The target is a PilZ domain-containing protein from Nitrospirota.

Target sequence: MNLVPKRECSLVTSSEKRAFKRINANIDARFFYGNIFYSGTVLNISEKGMFINTKRFLPSDSMFVIIIREGNALLKVIAKVRRYSVDSGSFYGMGVELLSPSADYVKFINRLKIGV

Starting binder: EEDEEEGFSKEELLEWLLAIIDFLLDLLREVKKDPKNPRLYRVLFRQLRNAVKLFKRVGKDHPEAREEFREIVKRHAAKGNEEFVKVLQEFDN

A model of the two together, with the target as the first chain:
Amino acid sequence: MNLVPKRECSLVTSSEKRAFKRINANIDARFFYGNIFYSGTVLNISEKGMFINTKRFLPSDSMFVIIIREGNALLKVIAKVRRYSVDSGSFYGMGVELLSPSADYVKFINRLKIGV
Amino acid sequence: EEDEEEGFSKEELLEWLLAIIDFLLDLLREVKKDPKNPRLYRVLFRQLRNAVKLFKRVGKDHPEAREEFREIVKRHAAKGNEEFVKVLQEFDN
């Protein structure tokens, strides 16, 4: 009963049009927003984005700092909330776009790629 | 809310705050050069102020952390940025 067709935008979606491959991960992360730290787990990651499993819902388009510990170093990146994910009716996590990722962060991603 | 699971040490929190402050000071200097991102600048500056405010509260009884903060701000002050000077003035009050 589709009497009013919904206009679908011709959008680039999914992995086929991504400029950067997403790497499966299980990386503990912290993020700073609104004067406190939160916890999450990065489940996939690339040069331009992450998906973070977390119980903390941040507002759409919020910008915040993510910290990842790599050995004795702390990698820092600015992220923006772009989308949410729900699993079985419960909030599961958020997809974030990375803003101006550092050379150190890009080197980290390249190390993950080489570990294939 | 400040309710986190146990396991957060003040030393670890201070380490993260110092890392964020150092990072934000560098990033603000770079973003200031590109006037196309006024919203990003405002958000980052607010984040810096929030991080410094939290650091002052948590670190007031931690002289080693306060000394490291002074070294960070000294490095950035040498780069001649008015916003960083203002952060210095607020911290030393």
């Amino acid at each position: 009963m589709n009497l009013v067709p919904k206009r679908e935008c011709s959008l680039v979606t999914s992995s086929e049009k991504r400029a950067f491959k997403r790497i499966n991960a299980n990386i503990d992360a912290r993020f700073f927003y609104g004067n406190i730290f939160y916890s999450g787990t990065v489940l996939n990651i690339s040069e331009k984005g992450m998906f973070i499993n977390t119980k903390r819902f941040l507002p759409s388009d919020s910008m915040f700092v993510i910290i990842i510990r790599e050995g004795n170093a702390l990698l820092k990146v600015i992220a923006k909330v772009r989308r949410y994910s729900v699993d079985s009716g419960s909030f599961y996590g958020m997809g974030v776009e990375l803003l101006s990722p550092s050379a150190d962060y890009v080197k980290f991603i390249n190390r993950l790629k080489i570990g294939v | 809310e400040e309710d986190e699971e146990e396991g957060f040490s003040k030393e670890e929190l201070l380490e993260w705050l110092l890392a964020i402050i150092d990072f934000l000071l560098d990033l603000l200097r770079e973003v200031k050069k590109d006037p196309k991102n006024p919203r990003l600048y405002r958000v980052l500056f607010r984040q810096l102020r929030n991080a410094v405010k939290l650091f002052k509260r948590v670190g007031k009884d931690h002289p080693e952390a306060r000394e490291e903060f002074r070294e960070i701000v000294k490095r950035h002050a040498a780069k001649g940025n008015e916003e960083f000077v203002k952060v210095l003035q607020e911290f030393d009050n």

All structures and binding effects here are computed estimates that would need confirming by experiment.

## Trial 1: Ile20 and Ile72

The binder's Ile20 and Ile72 both change to Val. Ile20, in helix 1, rests against the target's Phe32, Phe37, Val65 and Ile67; Ile72, in helix 3, has no lasting contact. The edits make predicted binding weaker, so the starting design remains the parent, the best design so far. Val20 reaches only the two phenylalanines, but either edit could be responsible.

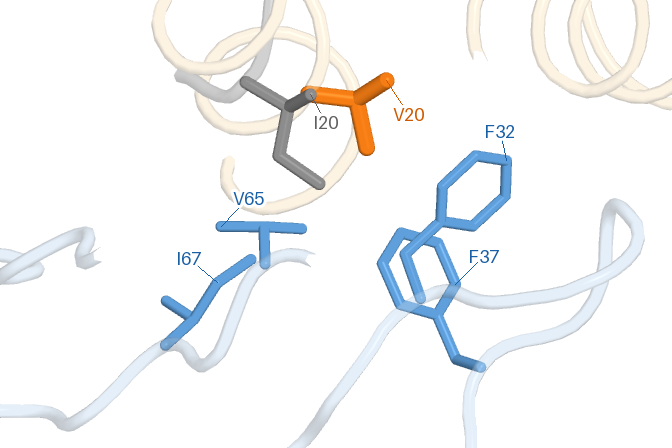
Ile20 to Val (old side chain gray, new orange) beside target Phe32, Phe37, Val65 and Ile67 (blue). Here and below, any dashes link polar atoms that lie close in one sampled model; only those that persist from model to model count as bonds in the text.

## Trial 2: Glu1 and Phe23

Glu1, free of the target, changes to Tyr, and Phe23 to Asp. From helix 1, Phe23 covers the target's Val65, Lys76, Val77 and Ile78. With the parent as baseline, the edits sharply lower predicted affinity and are dropped. No reliable pose emerges, plausibly because burying a carboxylate against this largely nonpolar patch is costly.

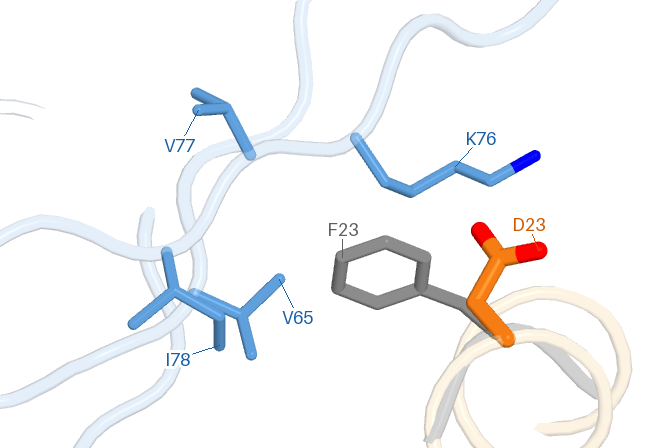
Phe23 to Asp, overlaid on the parent's pose, with target Val65, Lys76, Val77 and Ile78.

## Trial 3: Glu12 and Phe23

Glu12, which grazes the target's Arg69 from helix 1, changes to Trp, as does Phe23 on the Val65 patch. The variant is predicted to bind far less strongly than the parent and is discarded. Its placement is uncertain, so contacts cannot explain the loss.

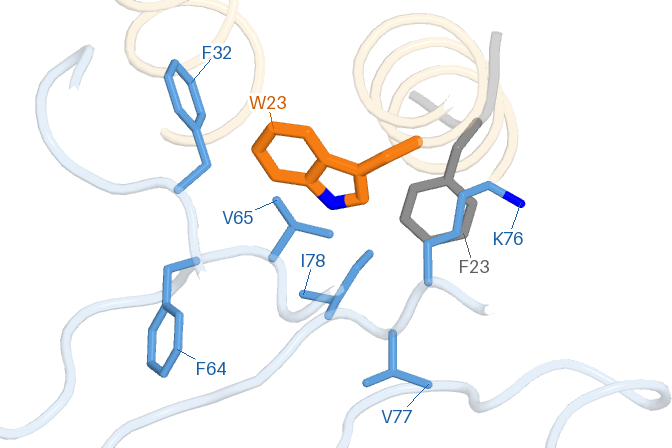
Phe23 to Trp with target Phe32, Phe64, Val65, Lys76, Val77 and Ile78.

## Trial 4: Glu15 and Asn50

Glu15 changes to Lys and Asn50 to Asp. In helix 1, Glu15 forms a salt bridge with the target's Arg69 and touches its Leu74; in helix 2, Asn50 meets the target's Phe32 and Asn35. Set against the parent, the variant is a weaker predicted binder and is not kept. Asp50 retains its neighbors, while Lys15 loses both. Reversing the charge facing an arginine probably contributes.

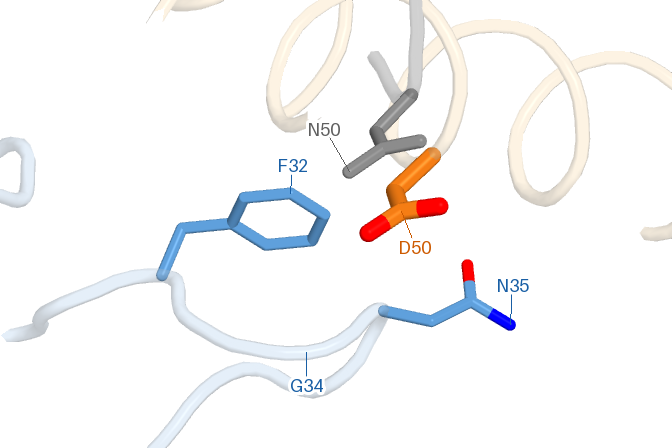
Asn50 to Asp with target Phe32, Gly34 and Asn35.

## Trial 5: Glu12 and Ala19

Glu12, at the edge of the target's Arg69, changes to Gln. Ala19, which lies against the target's Lys76 from helix 1, changes to Asp. Predicted binding after these edits is weaker, and the parent stays. Gln12 drifts clear, while Asp19 touches the target's Leu74 and Lys76 without a salt bridge, perhaps leaving its charge poorly compensated.

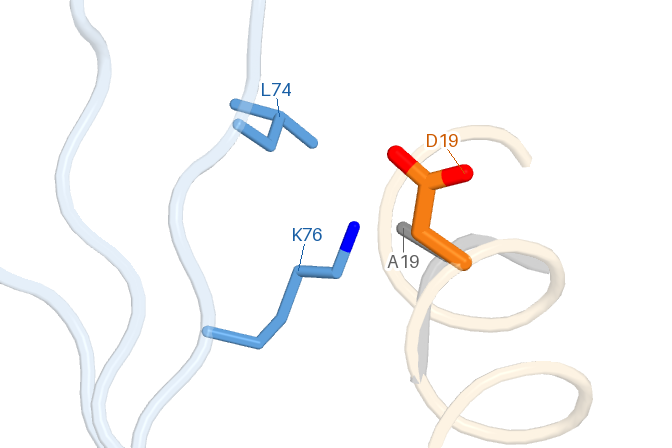
Ala19 to Asp with target Leu74 and Lys76.

## Trial 6: Glu1 and Leu27

Glu1, which has no target partner, changes to Gln. Leu27, touching the target's Ile78 from helix 1, changes to Val. The edits make predicted binding stronger, and this variant becomes the parent. Neither new residue holds a steady contact, so the interface offers no clear explanation.

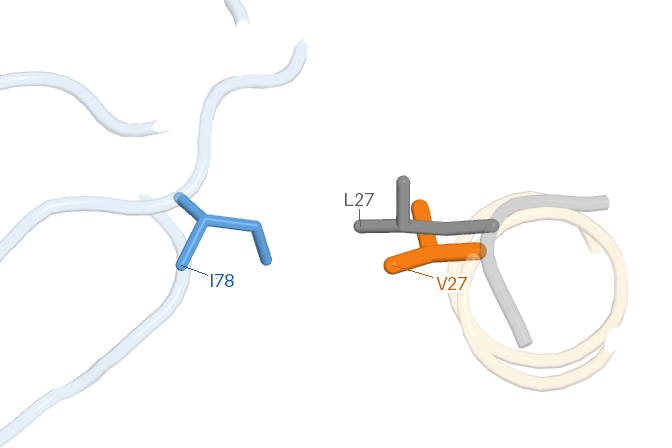
Leu27 to Val with target Ile78.

## Trial 7: Glu15 and Phe23

Glu15, the partner of the target's Arg69, changes to Ala, and Phe23, over the target's Val65 and Ile78, to Met. Relative to the parent, the edits greatly lower predicted affinity and are dropped. The binder finds no dependable pose. Losing a salt bridge and an aromatic face together may be too much.

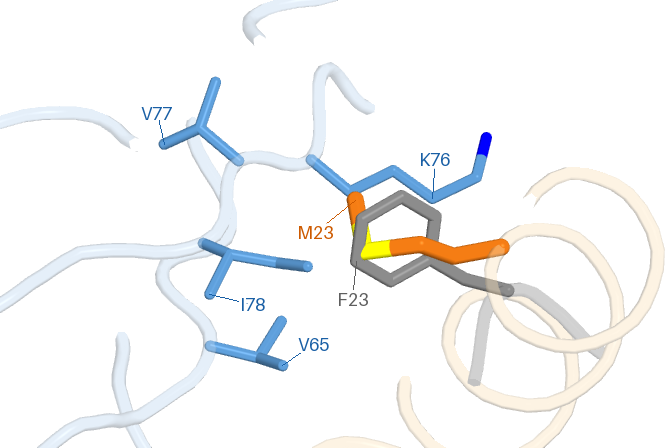
Phe23 to Met with target Val65, Lys76, Val77 and Ile78.

## Trial 8: Glu15

Glu15, beside the target's Arg69 and Leu74, changes to Asp. The variant is predicted to bind less strongly than the parent, which stays. Asp15 holds neither contact, and the binder's Arg39 loses its hydrogen bond to the backbone of target Asp61. With the charge unchanged and the side chain one methylene shorter, reach appears to matter.

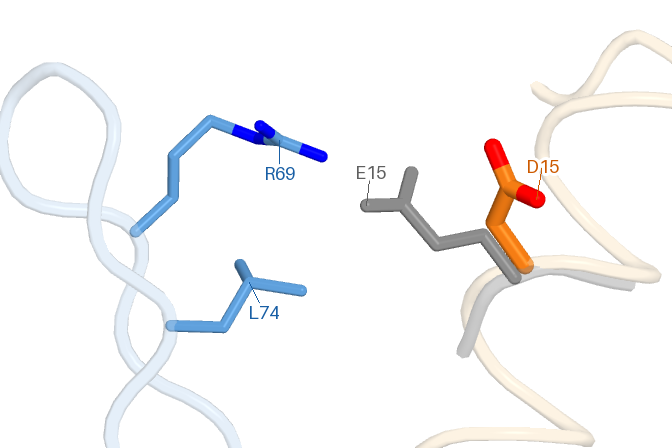
Glu15 to Asp with target Arg69 and Leu74.

## Trial 9: Glu4 and Phe8

In the binder's opening loop, Glu4 changes to Leu and Phe8 to Gln. Glu4 touches the target's Tyr38 and Ser39, and Phe8 its Arg30 and Phe37. The variant is a roughly equivalent predicted binder and is not adopted. Leu4 disengages and Gln8 only skims target Arg30, suggesting these loop contacts contribute little.

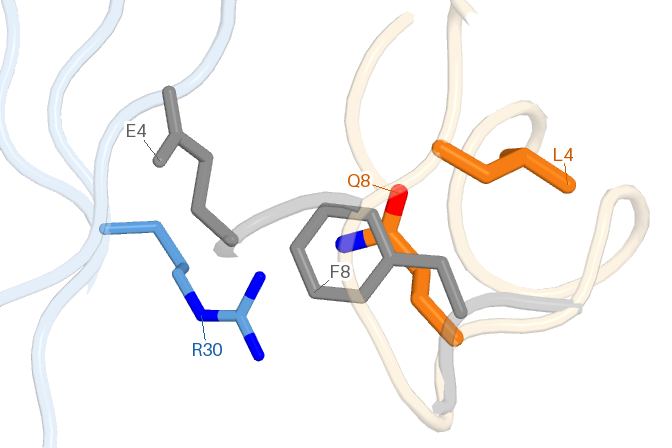
Glu4 to Leu and Phe8 to Gln, with the parent overlaid on the new pose, near target Arg30.

## Trial 10: Ile20 and Ala51

Ile20, amid the target's Phe32, Phe37, Val65 and Ile67, changes to Val. Ala51, against target Phe32 from helix 2, changes to Ser. Predicted binding is about the same, and the parent stays. Val20 gives up only Val65 and Ser51 still meets Phe32, so these modest changes seem to preserve enough packing.

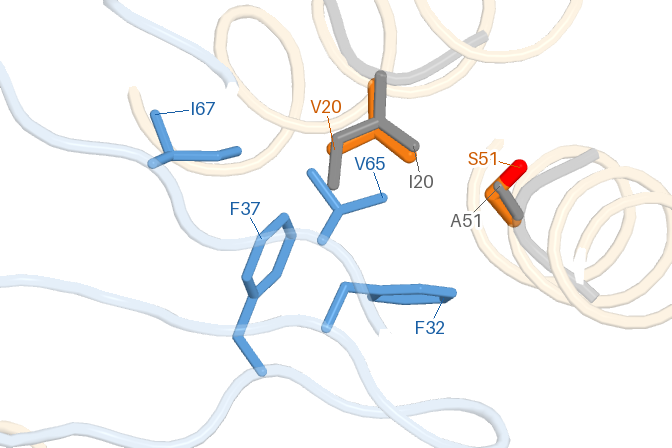
Ile20 to Val and Ala51 to Ser with target Phe32, Phe37, Val65 and Ile67.

## Trial 11: Glu5 and Trp16

Glu5, a loop residue brushing the target's Ile36 and Phe37, changes to Trp. Trp16, in helix 1 against the target's Arg30, Phe37, Ile67 and Leu74, changes to Leu. The edits make predicted binding weaker and are dropped. Trp5 finds no stable partner, and Leu16 loses Leu74. Elsewhere, binder Glu12 gains a salt bridge to target Arg30, while binder Arg39 releases target Asp61 and Met63. These mixed shifts implicate neither edit alone.

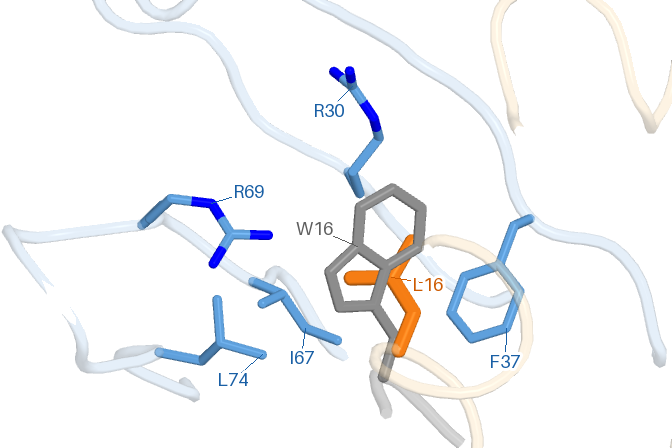
Trp16 to Leu with target Arg30, Phe37, Ile67, Arg69 and Leu74.

## Trial 12: Ile20

Ile20, on the target's Phe32, Phe37, Val65 and Ile67, changes to Val by itself. The edit keeps predicted affinity near the parent's baseline and is not retained. Val20 touches just Phe37 and Ile67, so this parent apparently tolerates a smaller hydrophobic residue. The loss in trial 1 may reflect Ile72 to Val or the earlier parent.

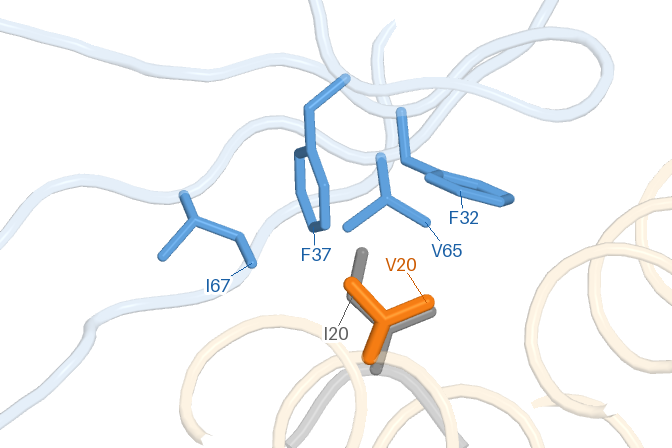
Ile20 to Val with target Phe32, Phe37, Val65 and Ile67.

## Trial 13: Trp16 and Gln47

Trp16, on the target's Arg30, Phe37, Ile67 and Leu74, changes to Leu. Gln47 in helix 2, only lightly touching the target's Phe32, Tyr33, Gly34 and Met63, changes to Met. The variant is predicted to bind more strongly and becomes the parent. Leu16 keeps all four partners, binder Glu12 pairs with target Arg30, and Met47 settles against the target's Phe32, Phe64 and Val65. Methionine plausibly suits that nonpolar surface better than an amide, though its effect is not isolated.

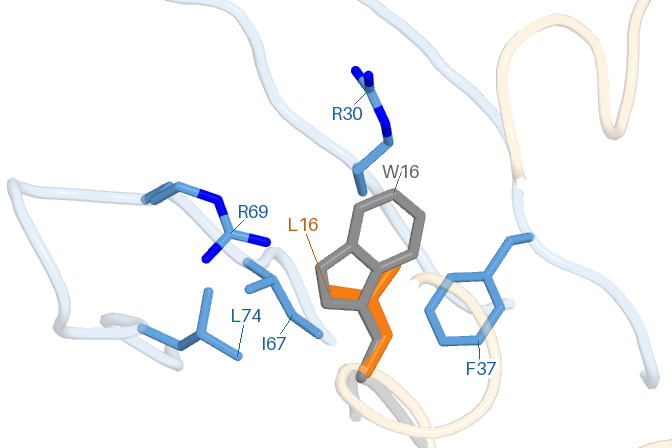
Trp16 to Leu with target Arg30, Phe37, Ile67, Arg69 and Leu74.

## Trial 14: Asp3 and Phe8

Asp3, a loop residue without a target partner, changes to Thr. Phe8, against the target's Arg30 and Phe37, changes to Met. Set against the parent, the variant is a comparable predicted binder and is left aside. Thr3 stays unengaged and Met8 keeps both contacts, again suggesting that position 8 needs no ring.

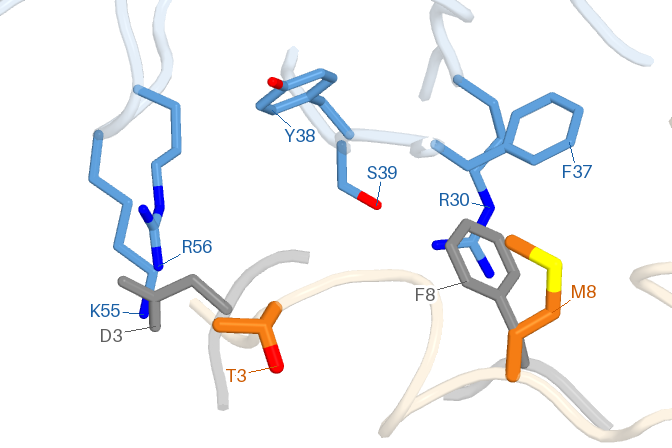
Phe8 to Met and Asp3 to Thr with target Arg30, Phe37, Tyr38, Ser39, Lys55 and Arg56.

## Trial 15: Phe23 and Arg57

Phe23, on the target's Val65, Lys76, Val77 and Ile78, changes to Trp. Arg57, in helix 2 with no regular partner, changes to Ser. Predicted binding is about the same, so the parent stays. Trp23 keeps all but Val77, Ser57 remains free, and the binder's Glu5 and Glu6 gain salt bridges to target Arg56. Tryptophan can apparently fit, so the loss in trial 3 may involve Glu12 to Trp or the different parent.

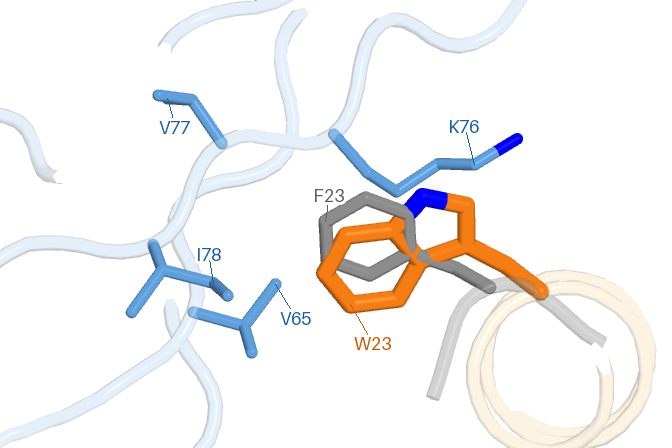
Phe23 to Trp with target Val65, Lys76, Val77 and Ile78.

## Trial 16: Leu17

Leu17, resting on the target's Phe37 from helix 1, changes to Ala. The edit makes predicted binding stronger and is kept. Ala17 scarcely reaches Phe37, but the binder's Leu54 now meets both that ring and target Phe32. Binder Met47 trades target Phe32 and Val65 for Met63. Removing bulk may let helix 2 sit more favorably.

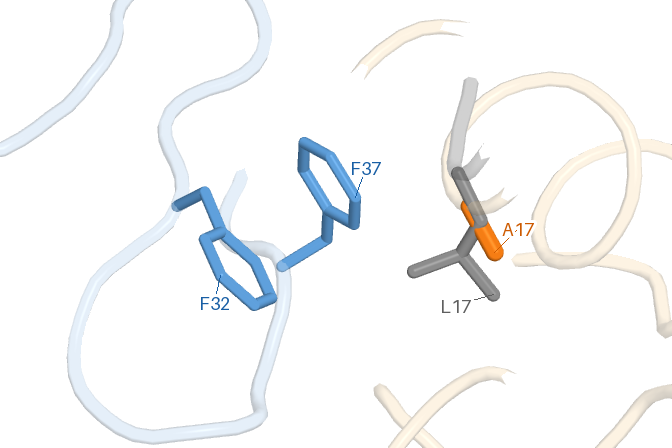
Leu17 to Ala with target Phe32 and Phe37.

## What the target asks of a binder

The best design comes from trial 16 and is predicted to bind far more strongly than the start. It carries Glu1 to Gln, Trp16 to Leu, Leu17 to Ala, Leu27 to Val and Gln47 to Met.

Final binder: QEDEEEGFSKEELLELALAIIDFLLDVLREVKKDPKNPRLYRVLFRMLRNAVKLFKRVGKDHPEAREEFREIVKRHAAKGNEEFVKVLQEFDN

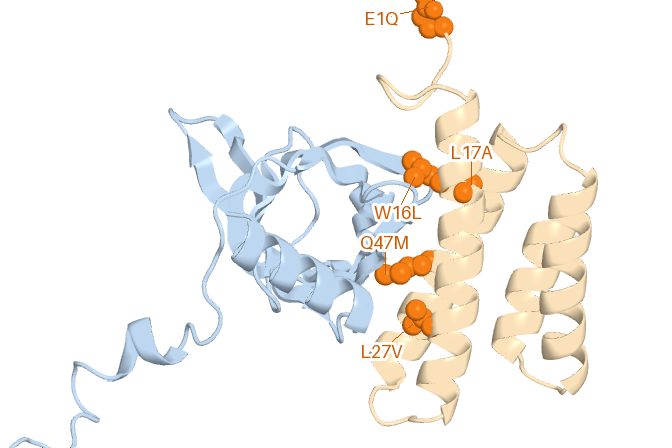
The final complex, with the target pale blue, the binder pale orange and side chains changed from the start as orange spheres.

The predictions favor a hydrophobic face across the target's strands. In binder helix 1, Leu16 and Ile20 cover target Phe37 and Ile67, an aromatic residue at 23 covers target Val65 and Ile78, and a small residue suits position 17. In helix 2, Val43 and Met47 meet target Met63, while Ala51 and Leu54 meet target Phe32.

Around this core, the predictions favor the length and charge of binder Glu15 opposite target Arg69. The final model also pairs binder Glu12 with target Arg30, and hydrogen-bonds binder Arg39, Asn50 and Arg57 to the target backbone. Positions 4 and 8 appear forgiving. Avoid shortening Glu15 or restoring bulk at 17. On the less certain evidence of paired edits, also avoid removing the negative charge at 15, losing the ring at 23, or placing Asp at 19 or 50.